# A minibinder against a ubiquitin Mut7-C domain-containing protein

The starting design is a 76-residue, three-helix minibinder lying against the strands and C-terminal tail of its target, a ubiquitin Mut7-C domain-containing protein from Thermosediminibacteraceae.

Target sequence, possibly one domain of the protein: MTKFIGHGMLEIYSKELHIAGEEKLSNVVRFLNIPENLQEHIVFIKGGKTLNDDDLIKDEDEVHFYIVPFGG

Starting binder: SMTKEEFVEVGGDSFIEMIRDNIISKEEAEKMVENAIKVTAERAKAMKSEKEREEYTKYNKEVDDKSFKRIDEYFQ

Predicted starting complex, target first:
């Protein structure tokens, strides 16, 4: 299972997902059910690096996500 | 739902938490702000109203400048 761990107010959107092979971050994020008004203010982190929409997520990955003040 | 001002405050606290907890480096935090500048600049170019574009650009400059200031103040 891929773990998506939300921080602060995003904790309630934390979820484990099954990813067969590899998937783009943008394809997977929609399954987290995050309100659209928050999405432009969310950054996704894996291994200390900010993920882009096109970055690939695998089934054993641990992805953290945070609210940021910019991007909206 | 959150206002823009609430995003700045709550998001600002979260951003500093990421840095404080070594989730991201100083360099990665700066890159996040730089990426946001690019994304919001592209969004501004797609706006039909010049007034909306100018207000949006001014707002984002204030947020982005504050974000760099937060980074600088933390690492001084």

Binder helix 1 reaches from target L38 and H41 to the strand residues V43, I45 and Y66. All three helices meet target F70 in the tail, while binder R43 and Y56 hydrogen-bond to the tail's end.

All structures and outcomes here are computed predictions, not measurements. Each step mutates the running best, initially the starting design, and only improvements carry forward.

## Step 1: A36T, T40S, Y56H

Binder A36 touches target F70, T40 touches target G71, and Y56 hydrogen-bonds to target G72. Is binding enhanced by this variant?

No, predicted binding is diminished. T36 still meets target F70, but S40 and H56 have no lasting contact, perhaps because they are too small to hold the tail.

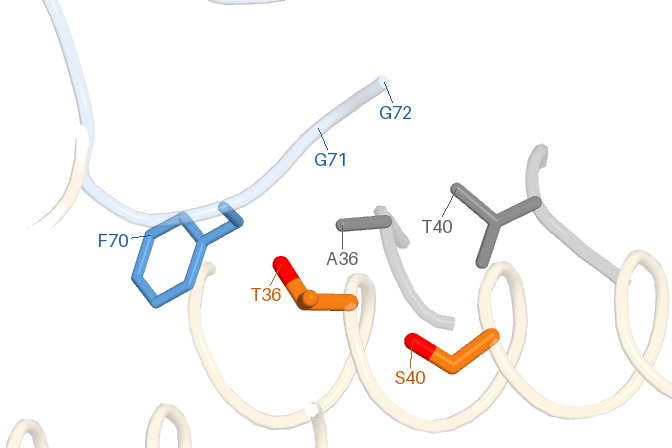
A36T and T40S, with old side chains in gray, new ones in orange, and target F70, G71 and G72 in blue. The close-ups each come from a single predicted structure, whose polar contacts are dashed; the text follows the consensus of the predictions, so the two can differ.

## Step 2: E28M

E28, in helix 2, lies against target K49 and hydrogen-bonds to target T50. Does E28M disrupt association?

No, the prediction is that association is promoted, and E28M joins the running best. Methionine keeps the K49 contact without the hydrogen bonds, so those appear dispensable. The contacts do not explain the gain.

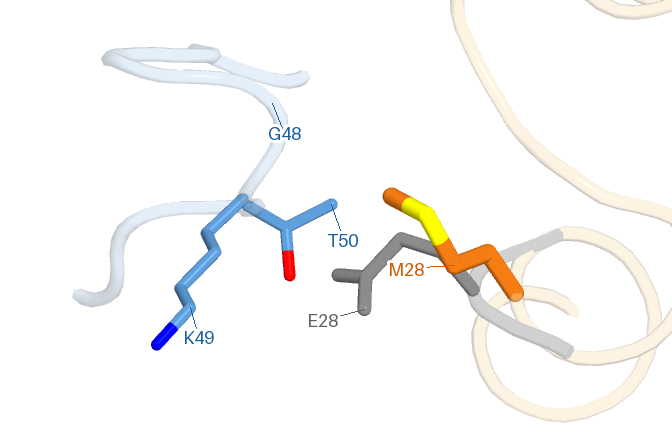
E28M beside target G48, K49 and T50.

## Step 3: M28E, T40R, T57I, E62N

M28 touches target K49 and T40 touches target G71, while binder T57 and E62 lack steady partners. Should you prioritize this variant?

There is no particular reason to, as computed binding is about unchanged. E28 keeps target K49, R40 grazes target F70, and I57 and N62 stay unengaged. Opposing effects may cancel.

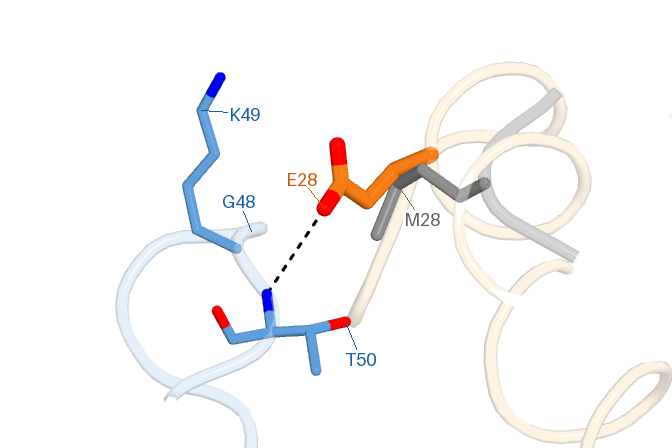
M28E beside target G48, K49 and T50.

## Step 4: S14L, F15Y, V63T

S14 hydrogen-bonds to the backbone of target I67, while F15 and V63 rest on target P69 and F70. How would binding shift with these mutations?

It is predicted to weaken greatly, and the binder cannot be placed reliably. Leucine has no hydroxyl for hydrogen bonding, and the other mutations add hydroxyls at a nonpolar patch. Either problem could be responsible.

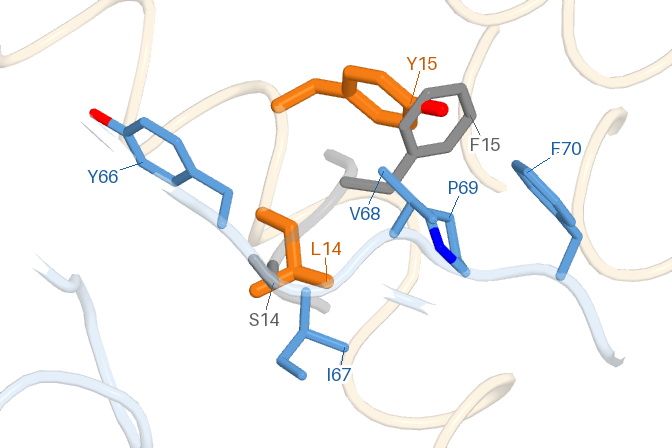
S14L and F15Y with target Y66 through F70.

## Step 5: F15M, M18F, I24L, M32R

F15 meets target P69 and F70, M18 meets target Y66, and I24 brushes target I45. M32 spans target V43, T50 and F70. Should this set go into affinity maturation?

No, it seems to undermine modelled binding severely, leaving no trustworthy arrangement. Losing the F15 ring, enlarging position 18 or putting a charge among nonpolar residues may each contribute.

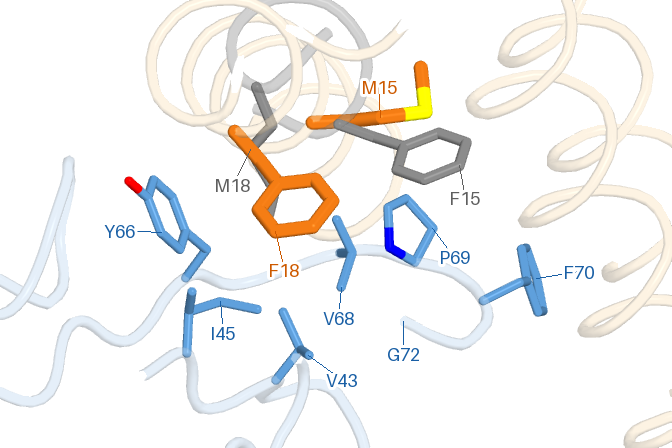
M18F and F15M with target V43, I45, Y66, P69 and F70.

## Step 6: F7I, M18L, A36S

F7, in helix 1, contacts target L38, H41 and I67. M18 meets target Y66, and A36 meets target F70. Would ordering this variant give you a better binder?

Yes, a better one is predicted, and all three mutations carry forward. The new residues keep those partners, and I7 adds target N37. The branched side chains may fit more snugly, though no mutation is tested alone.

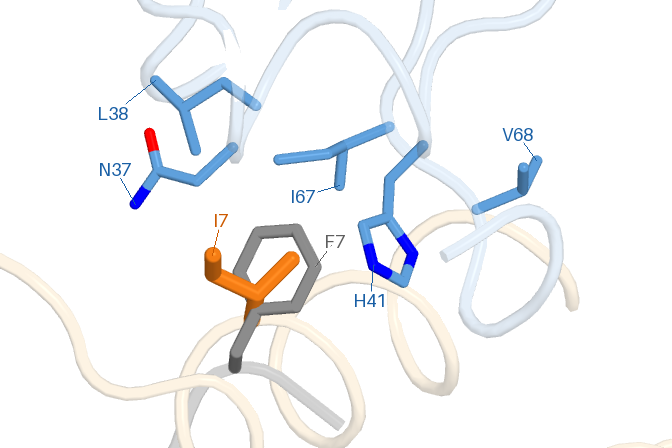
F7I among target N37, L38, H41 and I67.

## Step 7: I7F, F15A, L18I, N60K

I7 sits against target N37, L38, H41 and I67, F15 against target P69 and F70, and L18 against target Y66. N60 hydrogen-bonds to target G72. Does this combination enhance binding?

No, expected binding is sharply diminished, and the binder's position becomes uncertain. Earlier designs dock with F7, so the gap left by removing the F15 ring is a likelier, though unproven, cause.

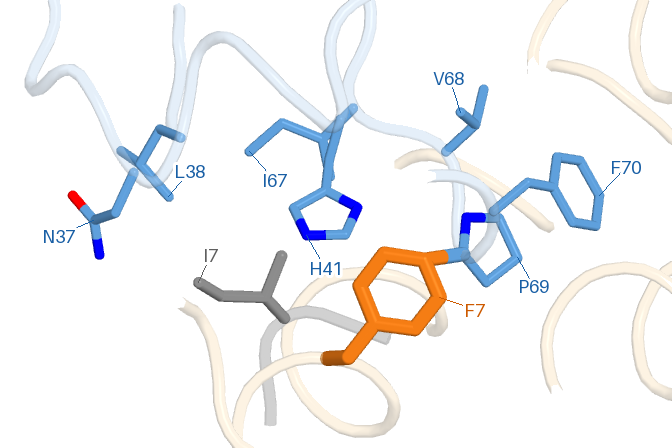
I7F among target N37, L38, H41 and I67.

## Step 8: G12L, I23G, R43K, S67T

G12 skims target P69, and S67 skims target P69 and F70. I23, in a loop, touches target Y66, while R43 hydrogen-bonds to target G71. Do these mutations disrupt association?

No, modelled association is promoted, and this becomes the running best. L12 and T67 settle against the residues previously skimmed, K43 forms a salt bridge with target E40, and G23 lets go of target Y66. Fuller packing around the tail and the charge pair plausibly outweigh that loss.

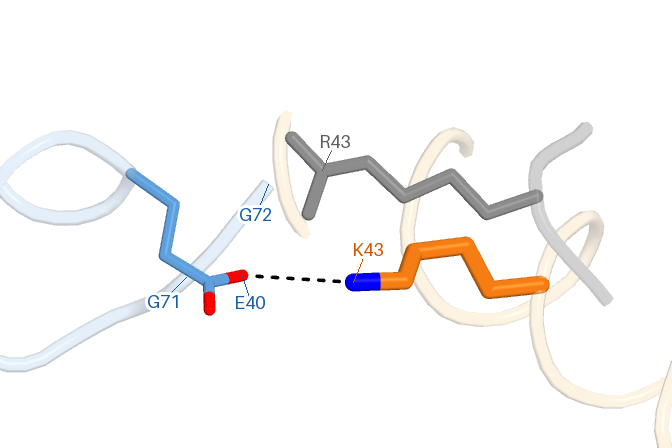
R43K with target E40, G71 and G72.

## Step 9: V8W, G11L, S36E

V8 grazes target P69, and G11 lightly meets target I67 through P69. S36 touches target F70 and hydrogen-bonds to the backbone of target G71. Does this variant deserve priority?

No, predicted binding falls steeply. W8 finds no steady partner, L11 presses on target I67 and P69, and E36 touches the tail without the hydrogen bond. Binder I7 loses target L38 and H41, suggesting that added bulk displaces helix 1.

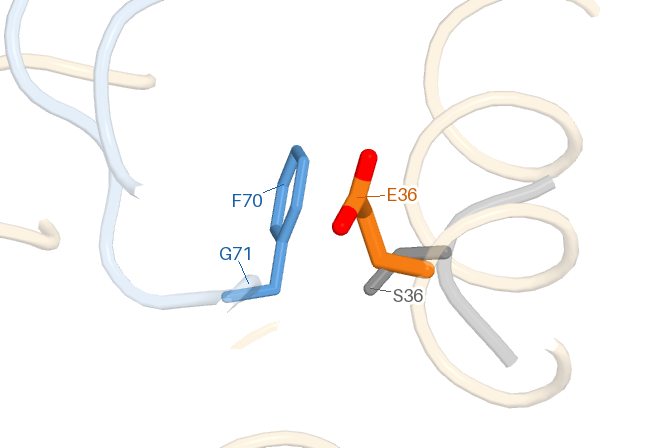
S36E beside target F70 and G71.

## Step 10: S36N

S36, in helix 2, contacts target F70 and the G71 backbone. How would binding shift with asparagine here?

By prediction, it would hardly shift. N36 keeps both the contact and the hydrogen bond, so either small polar residue seems to serve. Binder Y56 gains a bond to target G72, possibly offsetting the loss of binder K43's salt bridge.

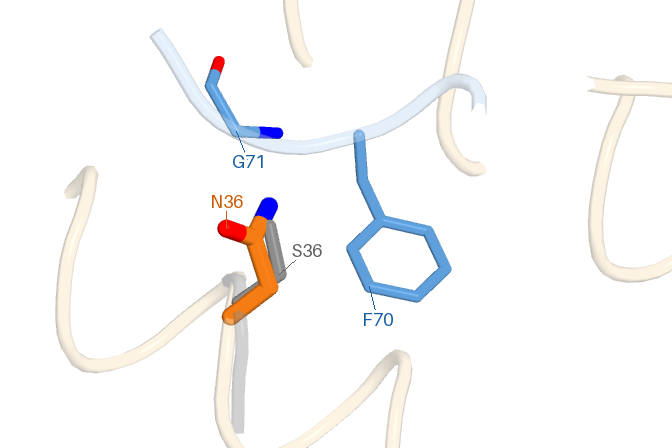
S36N beside target F70 and G71.

## Step 11: F15M, L18I, S36A, K43R

F15 covers target V68 through F70, and L18 covers target V43, I45 and Y66. S36 bonds to target G71, and K43 pairs with target E40. Do these mutations belong in affinity maturation?

No, they appear to undermine computed binding badly. M15 loses target F70, I18 loses target V43, and A36 reaches V43 but lacks the hydrogen bond. R43 turns to target Q39, I42 and D53. Since A36 and R43 occur in earlier running bests, poorer packing at 15 and 18 is the stronger suspect.

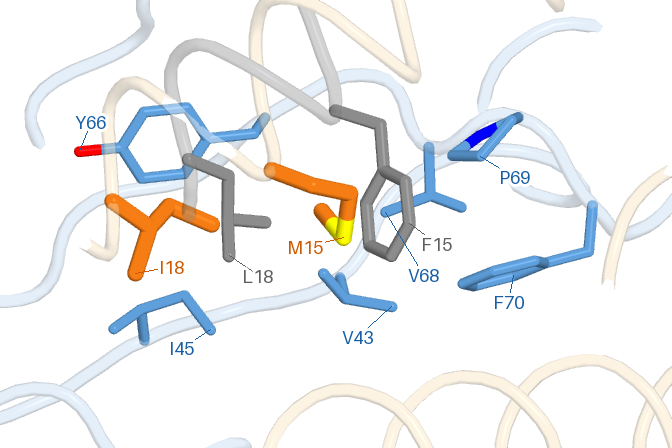
F15M and L18I with target V43, I45, Y66 and V68 through F70.

## Step 12: V39L

V39, in helix 2, touches the target's last residue, G72. Would ordering V39L get you a better binder?

No, the prediction is a roughly equivalent one. L39 has no lasting target contact, which suggests that this touch contributes little.

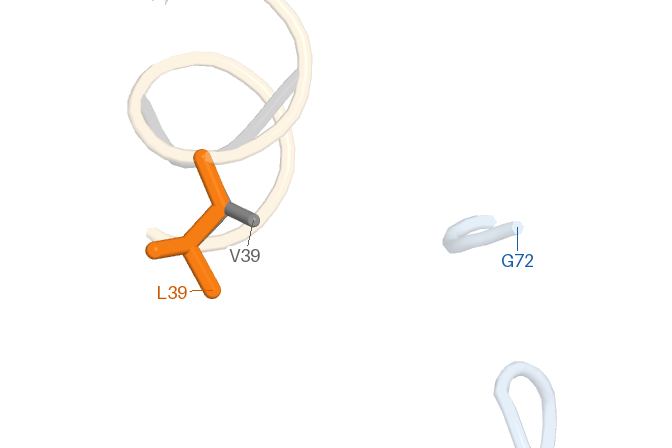
V39L near target G72.

## Step 13: V10I, G11H, S14D

V10 rests on target M9, G11 skims target I67 through P69, and S14 hydrogen-bonds to target I67. Is binding enhanced by these helix 1 mutations?

No, predicted binding is greatly diminished. The binder shifts, with H11 against target M9, I67 and P69, while I10 and D14 make only glancing contacts and the I67 bond disappears. As in step 9, binder I7 loses target L38 and H41, again suggesting crowding at position 11.

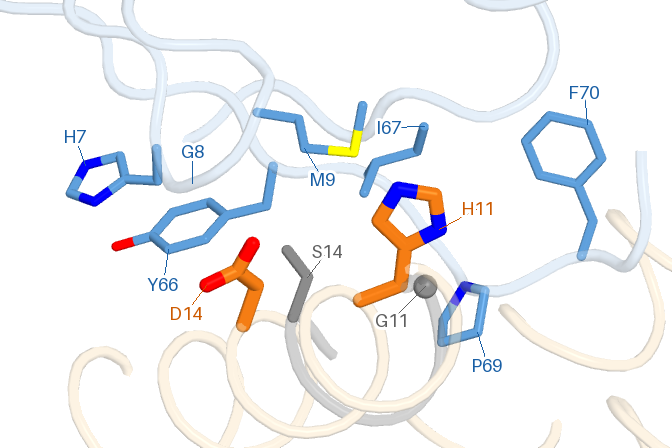
G11H and S14D with target H7, G8, M9, Y66, I67 and P69.

## Step 14: V8A, N22L, V63I

V63 touches target P69, which V8 only brushes. N22 meets target G48 and hydrogen-bonds to target Y66. Does this set disrupt association?

Yes, modelled association is heavily disrupted. A8 and I63 keep their predecessors' contacts, but L22 moves to target I45 and cannot bond to the tyrosine. That lost polar contact may be the cause.

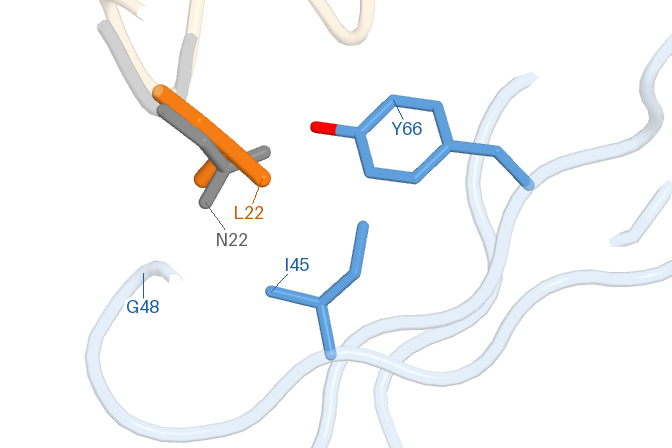
N22L with target I45, G48 and Y66.

## Step 15: E17R, D21E, V63I

E17 grazes target Y66, D21 hydrogen-bonds to it, and V63 touches target P69. Should you put this variant first in line?

Nothing argues for it, as expected binding is essentially unchanged. E21 preserves the bond, R17 stays peripheral and I63 keeps target P69. V63I thus looks tolerated, pointing to N22L or V8A in step 14.

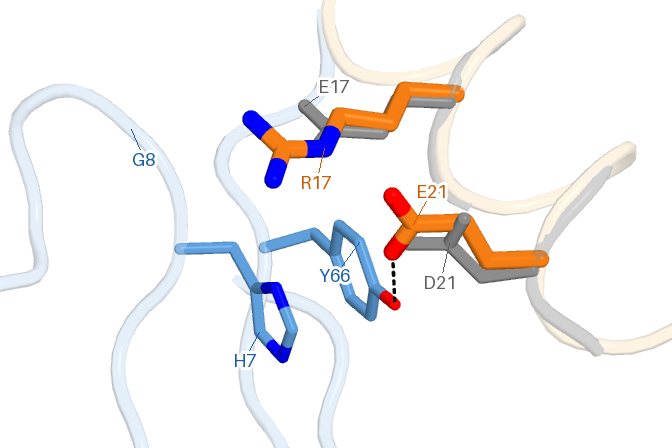
D21E and E17R with target H7, G8 and Y66.

## Step 16: L18W

L18 lies across target V43, I45 and Y66. How would binding shift if the binder took on tryptophan here?

It would likely weaken greatly, according to the prediction. W18 keeps target I45 and Y66 but loses V43. Binder D21 also leaves target Y66, and binder N22 leaves target G48, so the large ring probably pushes its neighbours away.

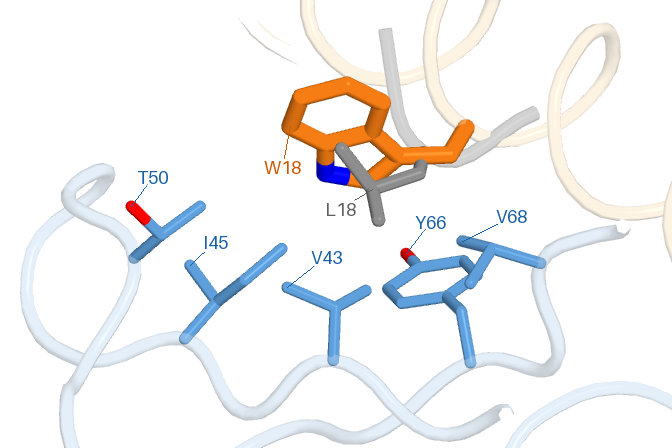
L18W with target V43, I45, T50, Y66 and V68.

## What this target wants from a binder

The overall best is the step 8 design, predicted to bind far better than the start. It carries F7I, G12L, M18L, I23G, E28M, A36S, R43K and S67T.

Final binder: SMTKEEIVEVGLDSFIELIRDNGISKEMAEKMVENSIKVTAEKAKAMKSEKEREEYTKYNKEVDDKTFKRIDEYFQ

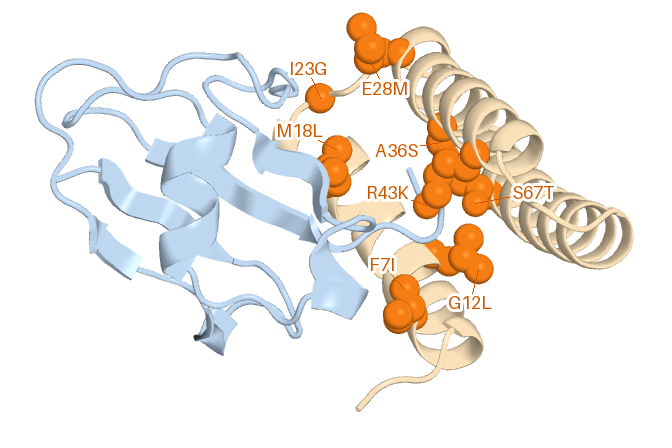
The final complex, with the target pale blue, the binder pale orange and side chains that differ from the start as orange spheres.

The predictions favor a largely nonpolar cradle for target P69 and F70, built from binder F15 with L12, M32, V33, V63 and T67. They also favor medium-sized aliphatic side chains nearby: leucine at 18 for target V43, I45 and Y66, and isoleucine at 7 for target L38 and H41.

Around these, the favored design uses polar residues. Binder S14 bonds to the target I67 backbone, D21 and N22 to target Y66, and serine or asparagine at 36 to the target G71 backbone. Binder K43's salt bridge and V39's contact appear replaceable.

The clearest thing to avoid is tryptophan at 18. Predicted binding also drops sharply in every variant that replaces F15, S14 or N22, or adds bulk at G11, although those mutations always come with others.